# A minibinder for a halobacterial DUF6166 protein

The target is a DUF6166 domain-containing protein from Halobacteria.

Target sequence: MSESIHPLRGIPESRAAARTVHEESPVTYVGIRQHGTPVVVREQEETRLTPDRSLEVVNHSPTGFEWGYAGSGPAQLALALLLDYYDDEATARRYYMQFKAEVVSTLGCDGADGRWELTGETIENAITEIQEEYHDG

Starting minibinder: PNFDLSGMSDDEIMKKLSGAARQEAEKIKEKYKNDPEKLKEEGTELVARYRELMKNLNKEDVESFLKAFRKRYLGQ

This is the structural model for those sequences.
Amino acid sequence: MSESIHPLRGIPESRAAARTVHEESPVTYVGIRQHGTPVVVREQEETRLTPDRSLEVVNHSPTGFEWGYAGSGPAQLALALLLDYYDDEATARRYYMQFKAEVVSTLGCDGADGRWELTGETIENAITEIQEEYHDG
Amino acid sequence: PNFDLSGMSDDEIMKKLSGAARQEAEKIKEKYKNDPEKLKEEGTELVARYRELMKNLNKEDVESFLKAFRKRYLGQ
């Protein structure tokens, strides 16, 4: 018999809060330019991440995704990535502008064969740091 | 290069100019791959030219782009 008194009662909520990481969805987003045109894919599924869903939430760039600077195209990509990864509009709306500033604006895929990669873990870590900045500030 | 920017939103202008800058950088890198001093001179002028072309866009966004552009495409 384990302890009759265990600090377990606070653990379920604490453990749930500590498990905001999407460990069961090992997604990697890959961005390339095909003849200069941005293309983003979910590597494991081999399916394209398109602007369509994000445009219905906030239309920043009807011309689609961009990256590597701070503008409307990068805002559209940041929103699309968070919508797709978290599948939760409230989360995406809350964090995507800072995610653009900290992550998407720094992406690059120099040259015709270059690409960038963003794993779900990288997205989770970035969002966790943004959340901590909001709470500390 | 001549750009017809009439009727374009800031978003469209940024995409057009950033794409053009990347293409010119690739050409300069190939042309001067064995002349790093000339590459630096031409790269510096390329950045100055695109900063001027982008002058009516958001300044922080333009400087963010040019900083990443210099590092990634010109080795600066």
């Amino acid at each position: 018999m384990s302890e009759s008194i265990h600090p377990l009662r606070g653990i379920p909520e604490s453990r749930a809060a500590a498990r905001t990481v999407h460990e069961e969805s090992p997604v990697t987003y890959v961005g390339i330019r095909q003849h200069g045109t941005p293309v983003v894919v979910r590597e494991q599924e081999e399916t394209r991440l398109t602007p369509d869903r994000s445009l219905e939430v906030v239309n920043h760039s009807p011309t689609g995704f961009e990256w590597g600077y701070a503008g409307s195209g990068p805002a559209q990509l940041a929103l699309a990535l968070l919508l797709d990864y978290y599948d939760d509009e409230a989360t995406a709306r809350r964090y995507y502008m800072q995610f653009k500033a900290e992550v998407v604006s720094t992406l690059g895929c120099d040259g015709a064969d270059g690409r960038w990669e963003l794993t779900g873990e990288t997205i989770e870590n970035a969002i966790t740091e943004i959340q901590e900045e909001y709470h500390d500030g | 290069p001549n750009f017809d920017l009439s009727g374009m939103s800031d978003d469209e202008i940024m995409k057009k100019l950033s794409g053009a800058a990347r293409q010119e950088a690739e050409k300069i890198k190939e042309k001067y791959k064995n002349d790093p001093e000339k590459l630096k001179e031409e790269g510096t002028e390329l950045v100055a030219r695109y900063r001027e072309l982008m002058k009516n866009l958001n300044k922080e966004d333009v400087e963010s782009f040019l900083k990443a552009f210099r590092k990634r495409y010109l080795g600066q």

All structures and binding effects here are model predictions, and experiments might show something different.

## Glu26 to Asp

Modelling of binder Glu26 to Asp indicates essentially unaltered binding. The substitution keeps the charge and shortens a first-helix side chain that has no lasting target contact in either form. The starting design remains the baseline.

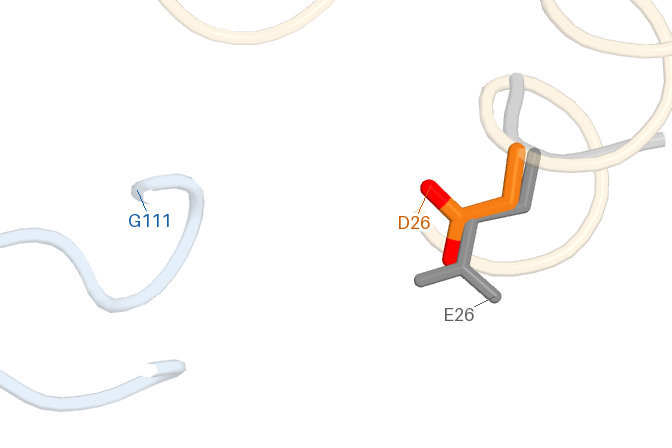
Glu26 to Asp near target Gly111, with the old side chain gray, the new one orange and target residues blue. Here and below, any dashes link polar atoms that lie close in one sampled model; the description keeps to bonds found in a majority of the models.

## Phe65 to Trp, Arg72 to Glu and Tyr73 to Phe

Here Phe65 to Trp, Arg72 to Glu and Tyr73 to Phe are examined together. Predicted binding is greatly diminished, and the mutant cannot be placed reliably. In the baseline's third helix, Phe65 rests against target Tyr69, Arg72 forms a salt bridge with target Asp110, and Tyr73 makes no stable contact. Glutamate could repel Asp110, although the substitutions cannot be judged separately.

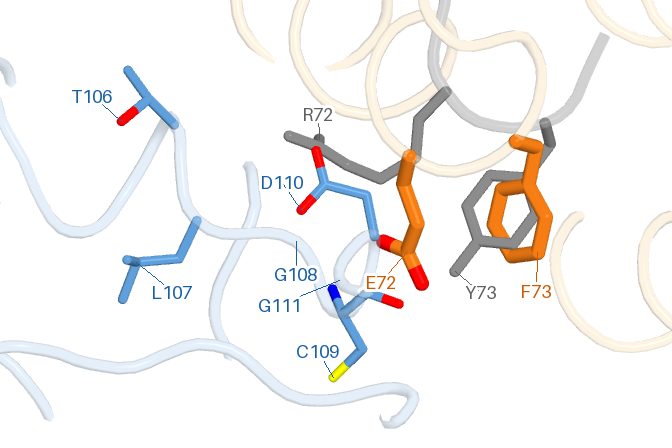
Arg72 to Glu and Tyr73 to Phe beside target residues Thr106 through Gly111.

## Ser18 to Ala and Lys27 to Ala

Computed binding after Ser18 to Ala and Lys27 to Ala is stronger. Neither position steadily touches the target, before or after. Alanine favors helices, so the pair may stabilize the binder's first helix. This mutant becomes the baseline.

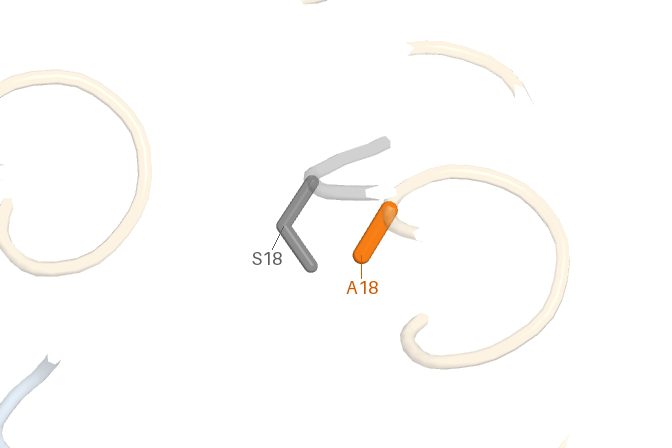
Ser18 to Ala, with no target residue close enough to draw.

## Lys15 to His, Arg22 to Trp and Ser64 to Ile

With Lys15 to His, Arg22 to Trp and Ser64 to Ile, predicted binding deteriorates. Lys15 normally hydrogen-bonds to the target's Ser61, Thr63 and Gly64 backbone, whereas histidine only leans on Tyr69. Trp22 gives up arginine's salt bridge to target Glu66. Ile64 touches target Ala70 and Ala101 but lacks serine's hydrogen bond to the Ala70 backbone.

The binder shifts, and its Asp11 trades hydrogen bonds with target Ser61 and Thr63 for others with Tyr69 and the Ser72 backbone. The new contacts apparently do not compensate for the lost polar network.

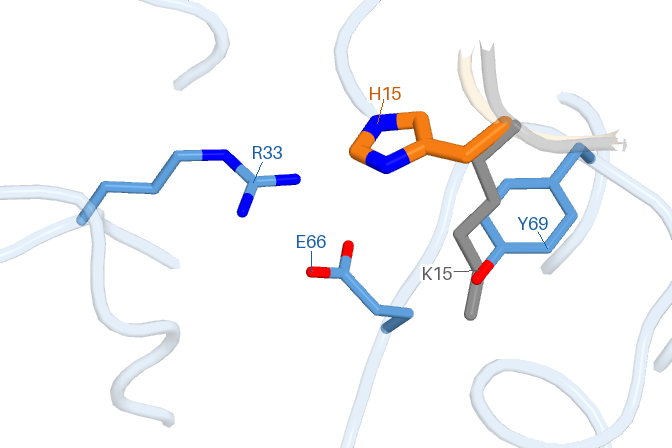
Lys15 to His with target Arg33, Glu66 and Tyr69, the old binder superposed on the new pose.

## Met14 to Val and Lys15 to Ile

The mutant combining Met14 to Val and Lys15 to Ile is predicted to bind far more weakly than the baseline. No dependable pose emerges. Valine may be too short to reach target Tyr69 as methionine does, and isoleucine cannot supply lysine's side-chain hydrogen bonds. Both are also β-branched, which suits a helix less well.

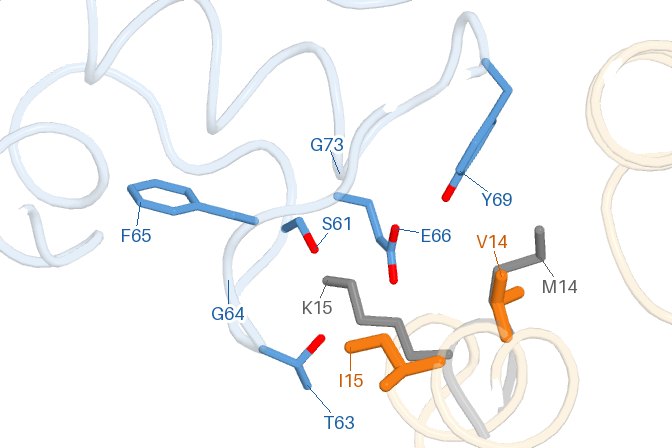
Met14 to Val and Lys15 to Ile on the earlier pose, near target Ser61, Thr63, Glu66 and Tyr69.

## Arg22 to Phe

For Arg22 to Phe, the model reports impaired binding. Arginine lies against the target's like-charged Arg33 but pairs with its Glu66. Phenylalanine instead meets target Cys109 in a shifted pose, as does binder Tyr73, while binder Asp11, Ser64 and Arg72 each lose some packing. The salt bridge seems worth the nearby positive charge, perhaps because it helps orient the binder.

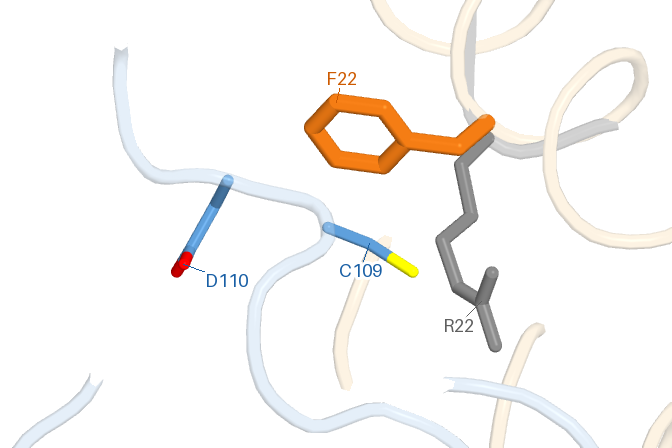
Arg22 to Phe with target Cys109 and Asp110, the old binder superposed on the new pose.

## Lys15 to Gln and Ala68 to Tyr

Here the substitutions are Lys15 to Gln and Ala68 to Tyr. They sharply diminish predicted binding and leave the pose uncertain. Glutamine can donate hydrogen bonds, but it lacks lysine's reach and its charge beside target Glu66. Binder Ala68 only grazes target Gly68, where a tyrosine ring might not fit.

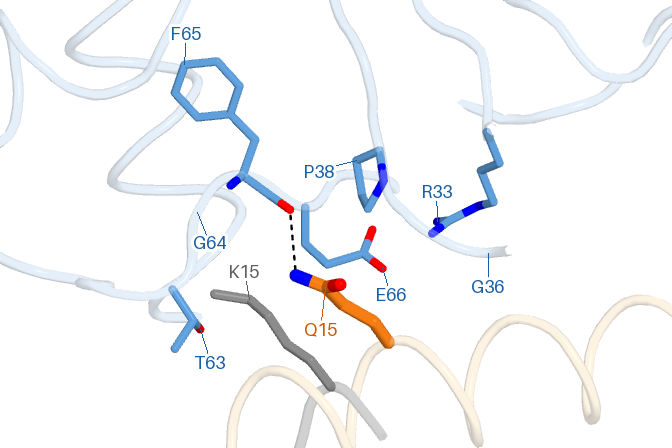
Lys15 to Gln with target residues including Thr63, Gly64 and Glu66.

## Lys15 to Gln and Tyr73 to Leu

Expected binding after Lys15 to Gln and Tyr73 to Leu is much weaker. Again there is no trustworthy pose. Baseline Tyr73 merely brushes target Arg33 and Asp110, so suspicion falls on the substitution shared with the previous mutant, although Lys15 is not changed alone.

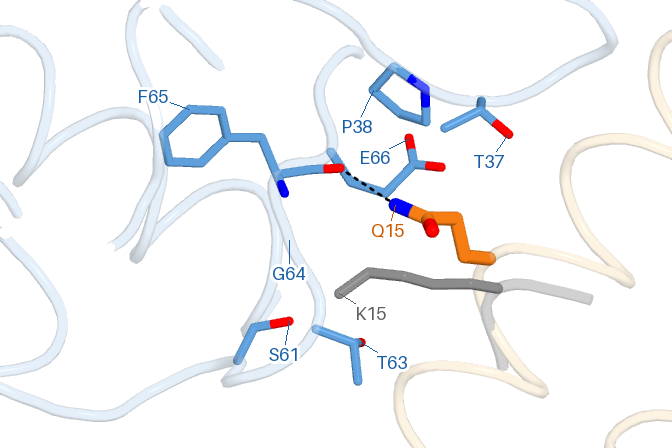
Lys15 to Gln with target residues including Ser61, Thr63, Gly64 and Glu66.

## Met14 to Leu

With Met14 to Leu, modelled binding declines. Both side chains lie against target Tyr69, so the contact survives. Methionine's flexible, unbranched chain and polarizable sulfur may simply fit the aromatic ring better.

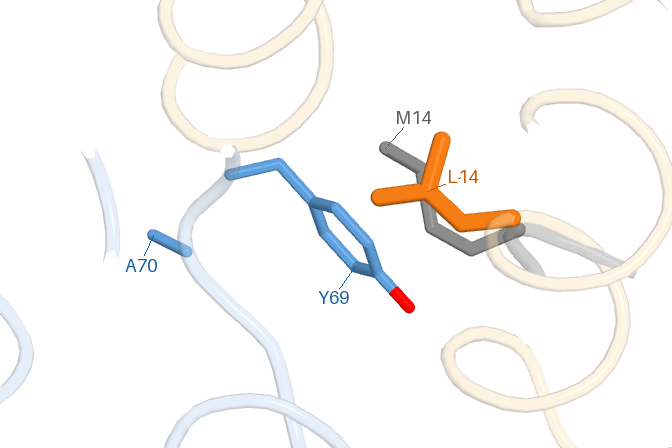
Met14 to Leu with target Tyr69 and Ala70, the old binder superposed on the new pose.

## Pro1 to Gln

The Pro1 to Gln mutant is predicted to bind more strongly than the baseline. Neither terminal residue holds on to the target. Elsewhere, binder Arg72 exchanges packing against target Gly108 for a hydrogen bond to the Gly111 backbone, though the link to the substitution is unclear. Gln1 joins the baseline.

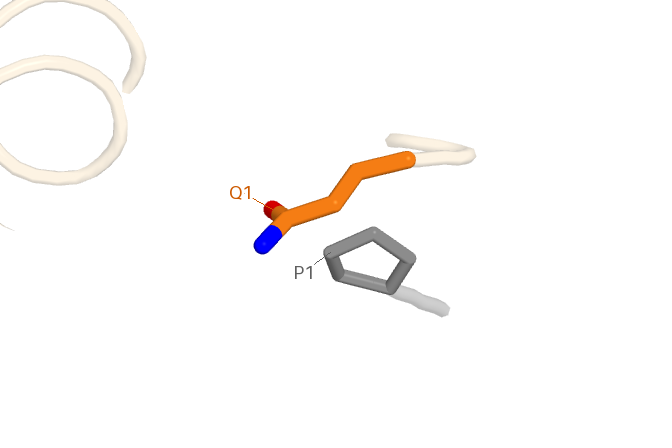
Pro1 to Gln, with no target residue within drawing range.

## Glu12 to Ala

Model output for Glu12 to Ala shows impaired binding. Glutamate rests on target Thr63, which alanine scarcely reaches. The longer side chain probably contributes useful packing even without a salt bridge.

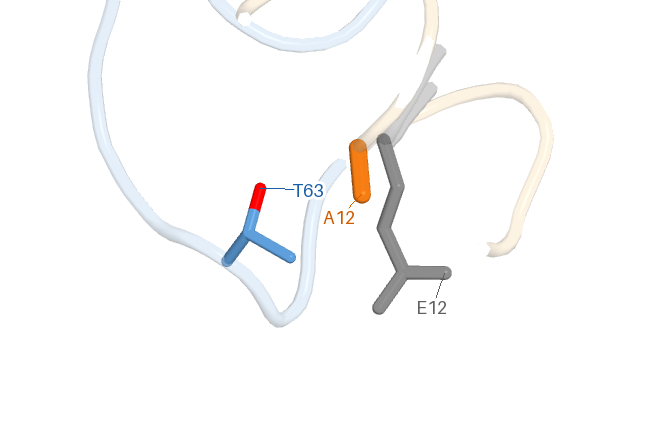
Glu12 to Ala beside target Thr63.

## Leu5 to Phe

Leu5 to Phe is examined here, and it diminishes computed binding. This binder loop position has no persistent target contact with either residue. Yet the pose moves, and binder Arg72 loses both its packing on target Cys109 and its bond to the Gly111 backbone, suggesting an indirect effect.

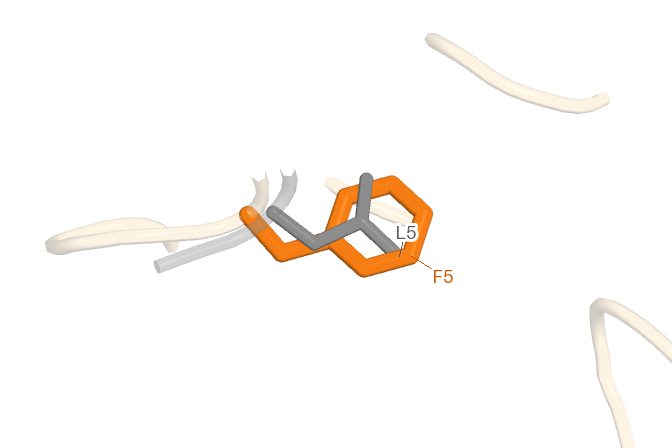
Leu5 to Phe, with the old binder superposed on the new pose and no target residue near enough to draw.

## Asp4 to Asn, Leu5 to Phe and Gln23 to Ala

Predicted binding after Asp4 to Asn, Leu5 to Phe and Gln23 to Ala is stronger. None of these positions engages the target steadily, so contacts do not explain the gain. Phe5 is unfavorable alone, which suggests that one or both companions offset it or change how it sits. All three enter the baseline.

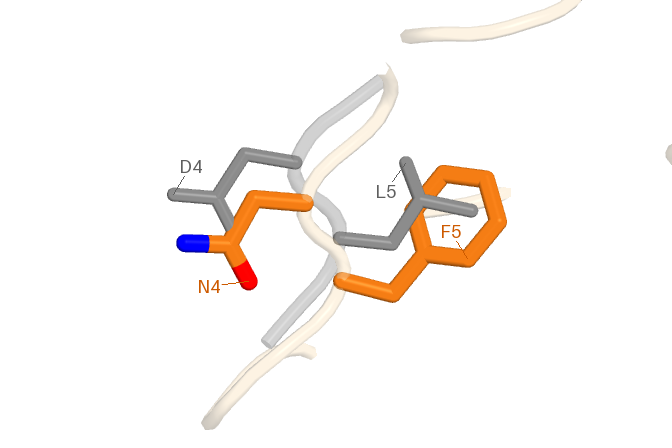
Asp4 to Asn and Leu5 to Phe, with no target residue close enough to show.

## Leu66 to Phe

With Leu66 to Phe, modelled binding improves. Neither side chain makes a lasting target contact, and binder Lys71 even loses a salt bridge to target Asp110. The larger ring may improve packing within the binder, but this is conjecture. Phe66 is carried into the baseline.

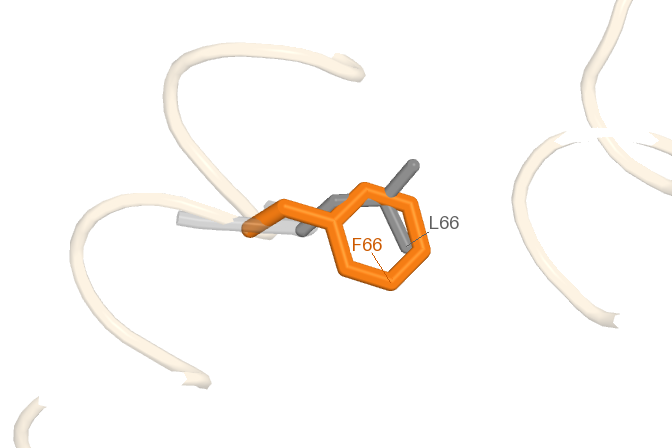
Leu66 to Phe, with no target residue near enough to appear.

## Asp61 to Gln, Ser64 to Leu and Arg72 to Tyr

The mutant carrying Asp61 to Gln, Ser64 to Leu and Arg72 to Tyr has far weaker predicted binding than the baseline. Its placement is unresolved. In the baseline, Asp61 touches target Gly71, Ser64 hydrogen-bonds to the target's Ala70 backbone, and Arg72 bonds to its Thr106 backbone while lying against Gly108 and Asp110. Losing serine's hydroxyl and arginine's charge together plausibly loosens the third helix's hold.

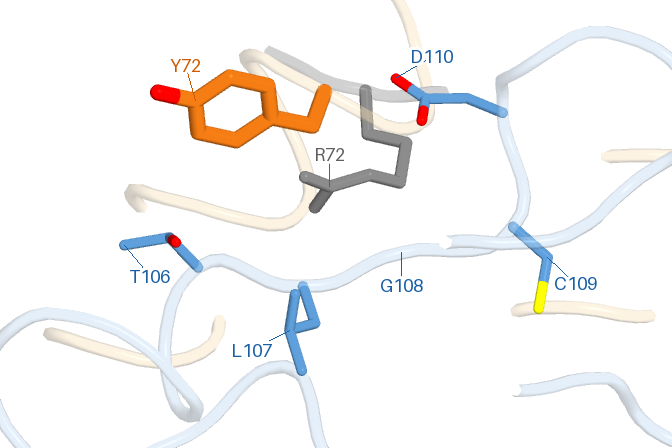
Arg72 to Tyr on the earlier pose, beside target residues Thr106 through Asp110.

## Lys15 to Val, Phe65 to Gln and Arg72 to Tyr

For Lys15 to Val, Phe65 to Gln and Arg72 to Tyr, the model reports severely impaired binding. Val15 touches target Tyr69 in place of lysine's hydrogen-bond network. Gln65 keeps contact with that ring and adds a bond to the target's Ala70 backbone, while Tyr72 meets only target Cys109. As the pose shifts, binder Asp11 moves its hydrogen bond from target Ser61 to Tyr69. Gathering around Tyr69 seems a poor substitute for the original polar anchors.

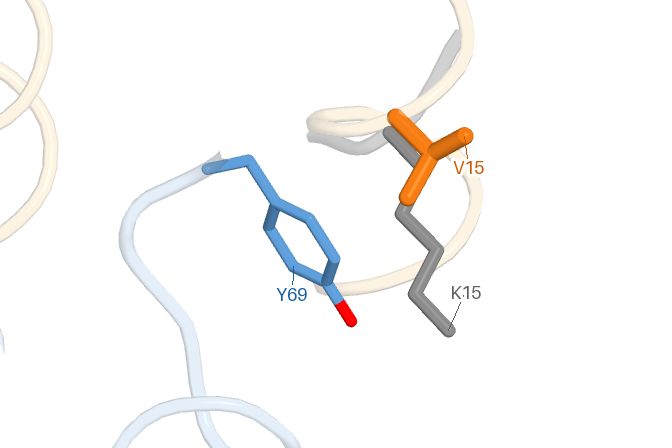
Lys15 to Val with target Tyr69, the old binder superposed on the new pose.

## Asp11 to Asn and Arg22 to Asp

Here Asp11 to Asn and Arg22 to Asp are combined. Predicted binding falls steeply, and no convincing pose is found. Baseline Asp11 hydrogen-bonds to the target's Ser61 and Gly73 backbone, bonds that neutral asparagine may weaken. Arg22 engages the target's Glu66 and Trp67 backbone, and aspartate could turn attraction to Glu66 into repulsion. Either change may be responsible.

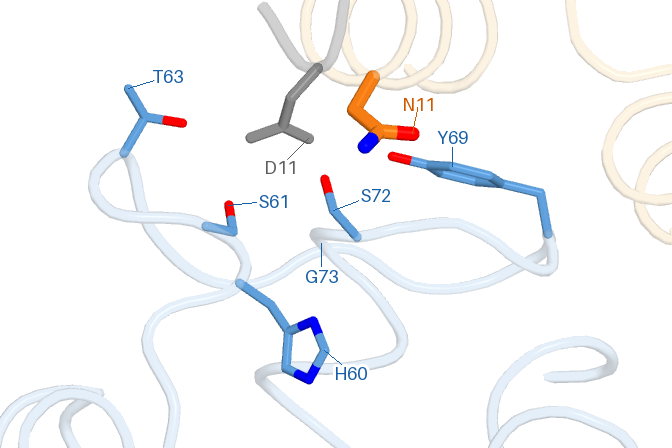
Asp11 to Asn with target residues including Ser61, Ser72 and Gly73.

## Glu12 to Tyr

Computed binding after Glu12 to Tyr is much weaker. Tyrosine does not maintain glutamate's packing on target Thr63, although binder Asp11 gains a hydrogen bond there. As with alanine, the lost packing may matter, but it does not readily explain so large a drop.

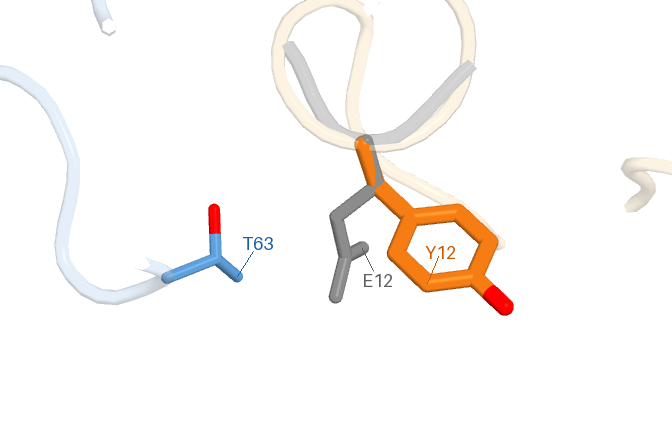
Glu12 to Tyr beside target Thr63.

## The final design

The best design is the baseline established by Leu66 to Phe: QNFNFSGMSDDEIMKKLAGAARAEAEAIKEKYKNDPEKLKEEGTELVARYRELMKNLNKEDVESFFKAFRKRYLGQ

It also carries Pro1 to Gln, Asp4 to Asn, Leu5 to Phe, Ser18 to Ala, Gln23 to Ala and Lys27 to Ala. Its interface is modelled with confidence, and it is predicted to bind far better than the start, although none of the substituted residues steadily contacts the target.

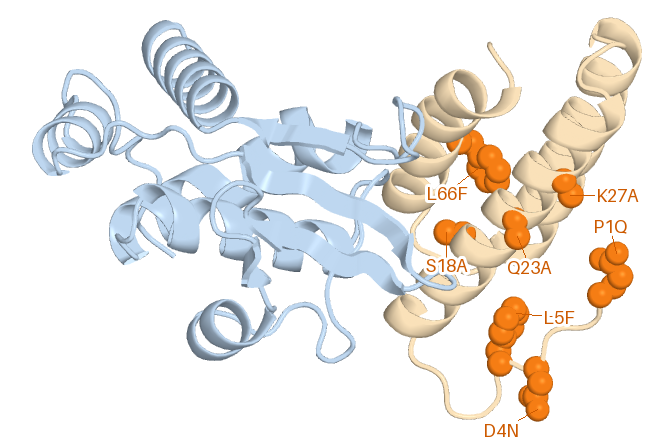
The final complex, with the target pale blue, the binder pale orange and side chains that differ from the start as orange spheres.

## What this target wants from a binder

The predictions favor a first helix that meets the target's loop around Ser61 to Gly71 with mostly polar side chains. Binder Lys15 supplies a long, charged donor for target Ser61, Thr63 and Gly64, and Asp11 an acceptor for Ser61 and Gly73. Binder Arg22 pairs with target Glu66, Glu12 packs against Thr63, and flexible Met14 rests on Tyr69.

On the third helix, the favored design keeps Asp61 against target Gly71, a small hydroxyl at Ser64 for the Ala70 backbone, aromatic Phe65 against Tyr69, and long, positive Arg72 near Thr106 and Asp110.

Single substitutions support the preferences for Glu12, Met14 and Arg22 most directly; the others rest on contacts and combined mutants. The predictions disfavor replacing the polar anchors with hydrophobic or aromatic residues, reversing the arginines' charges, or putting a branched side chain at position 14. They favor preserving this binding face and varying the positions away from it, judging each change in the context of its companions.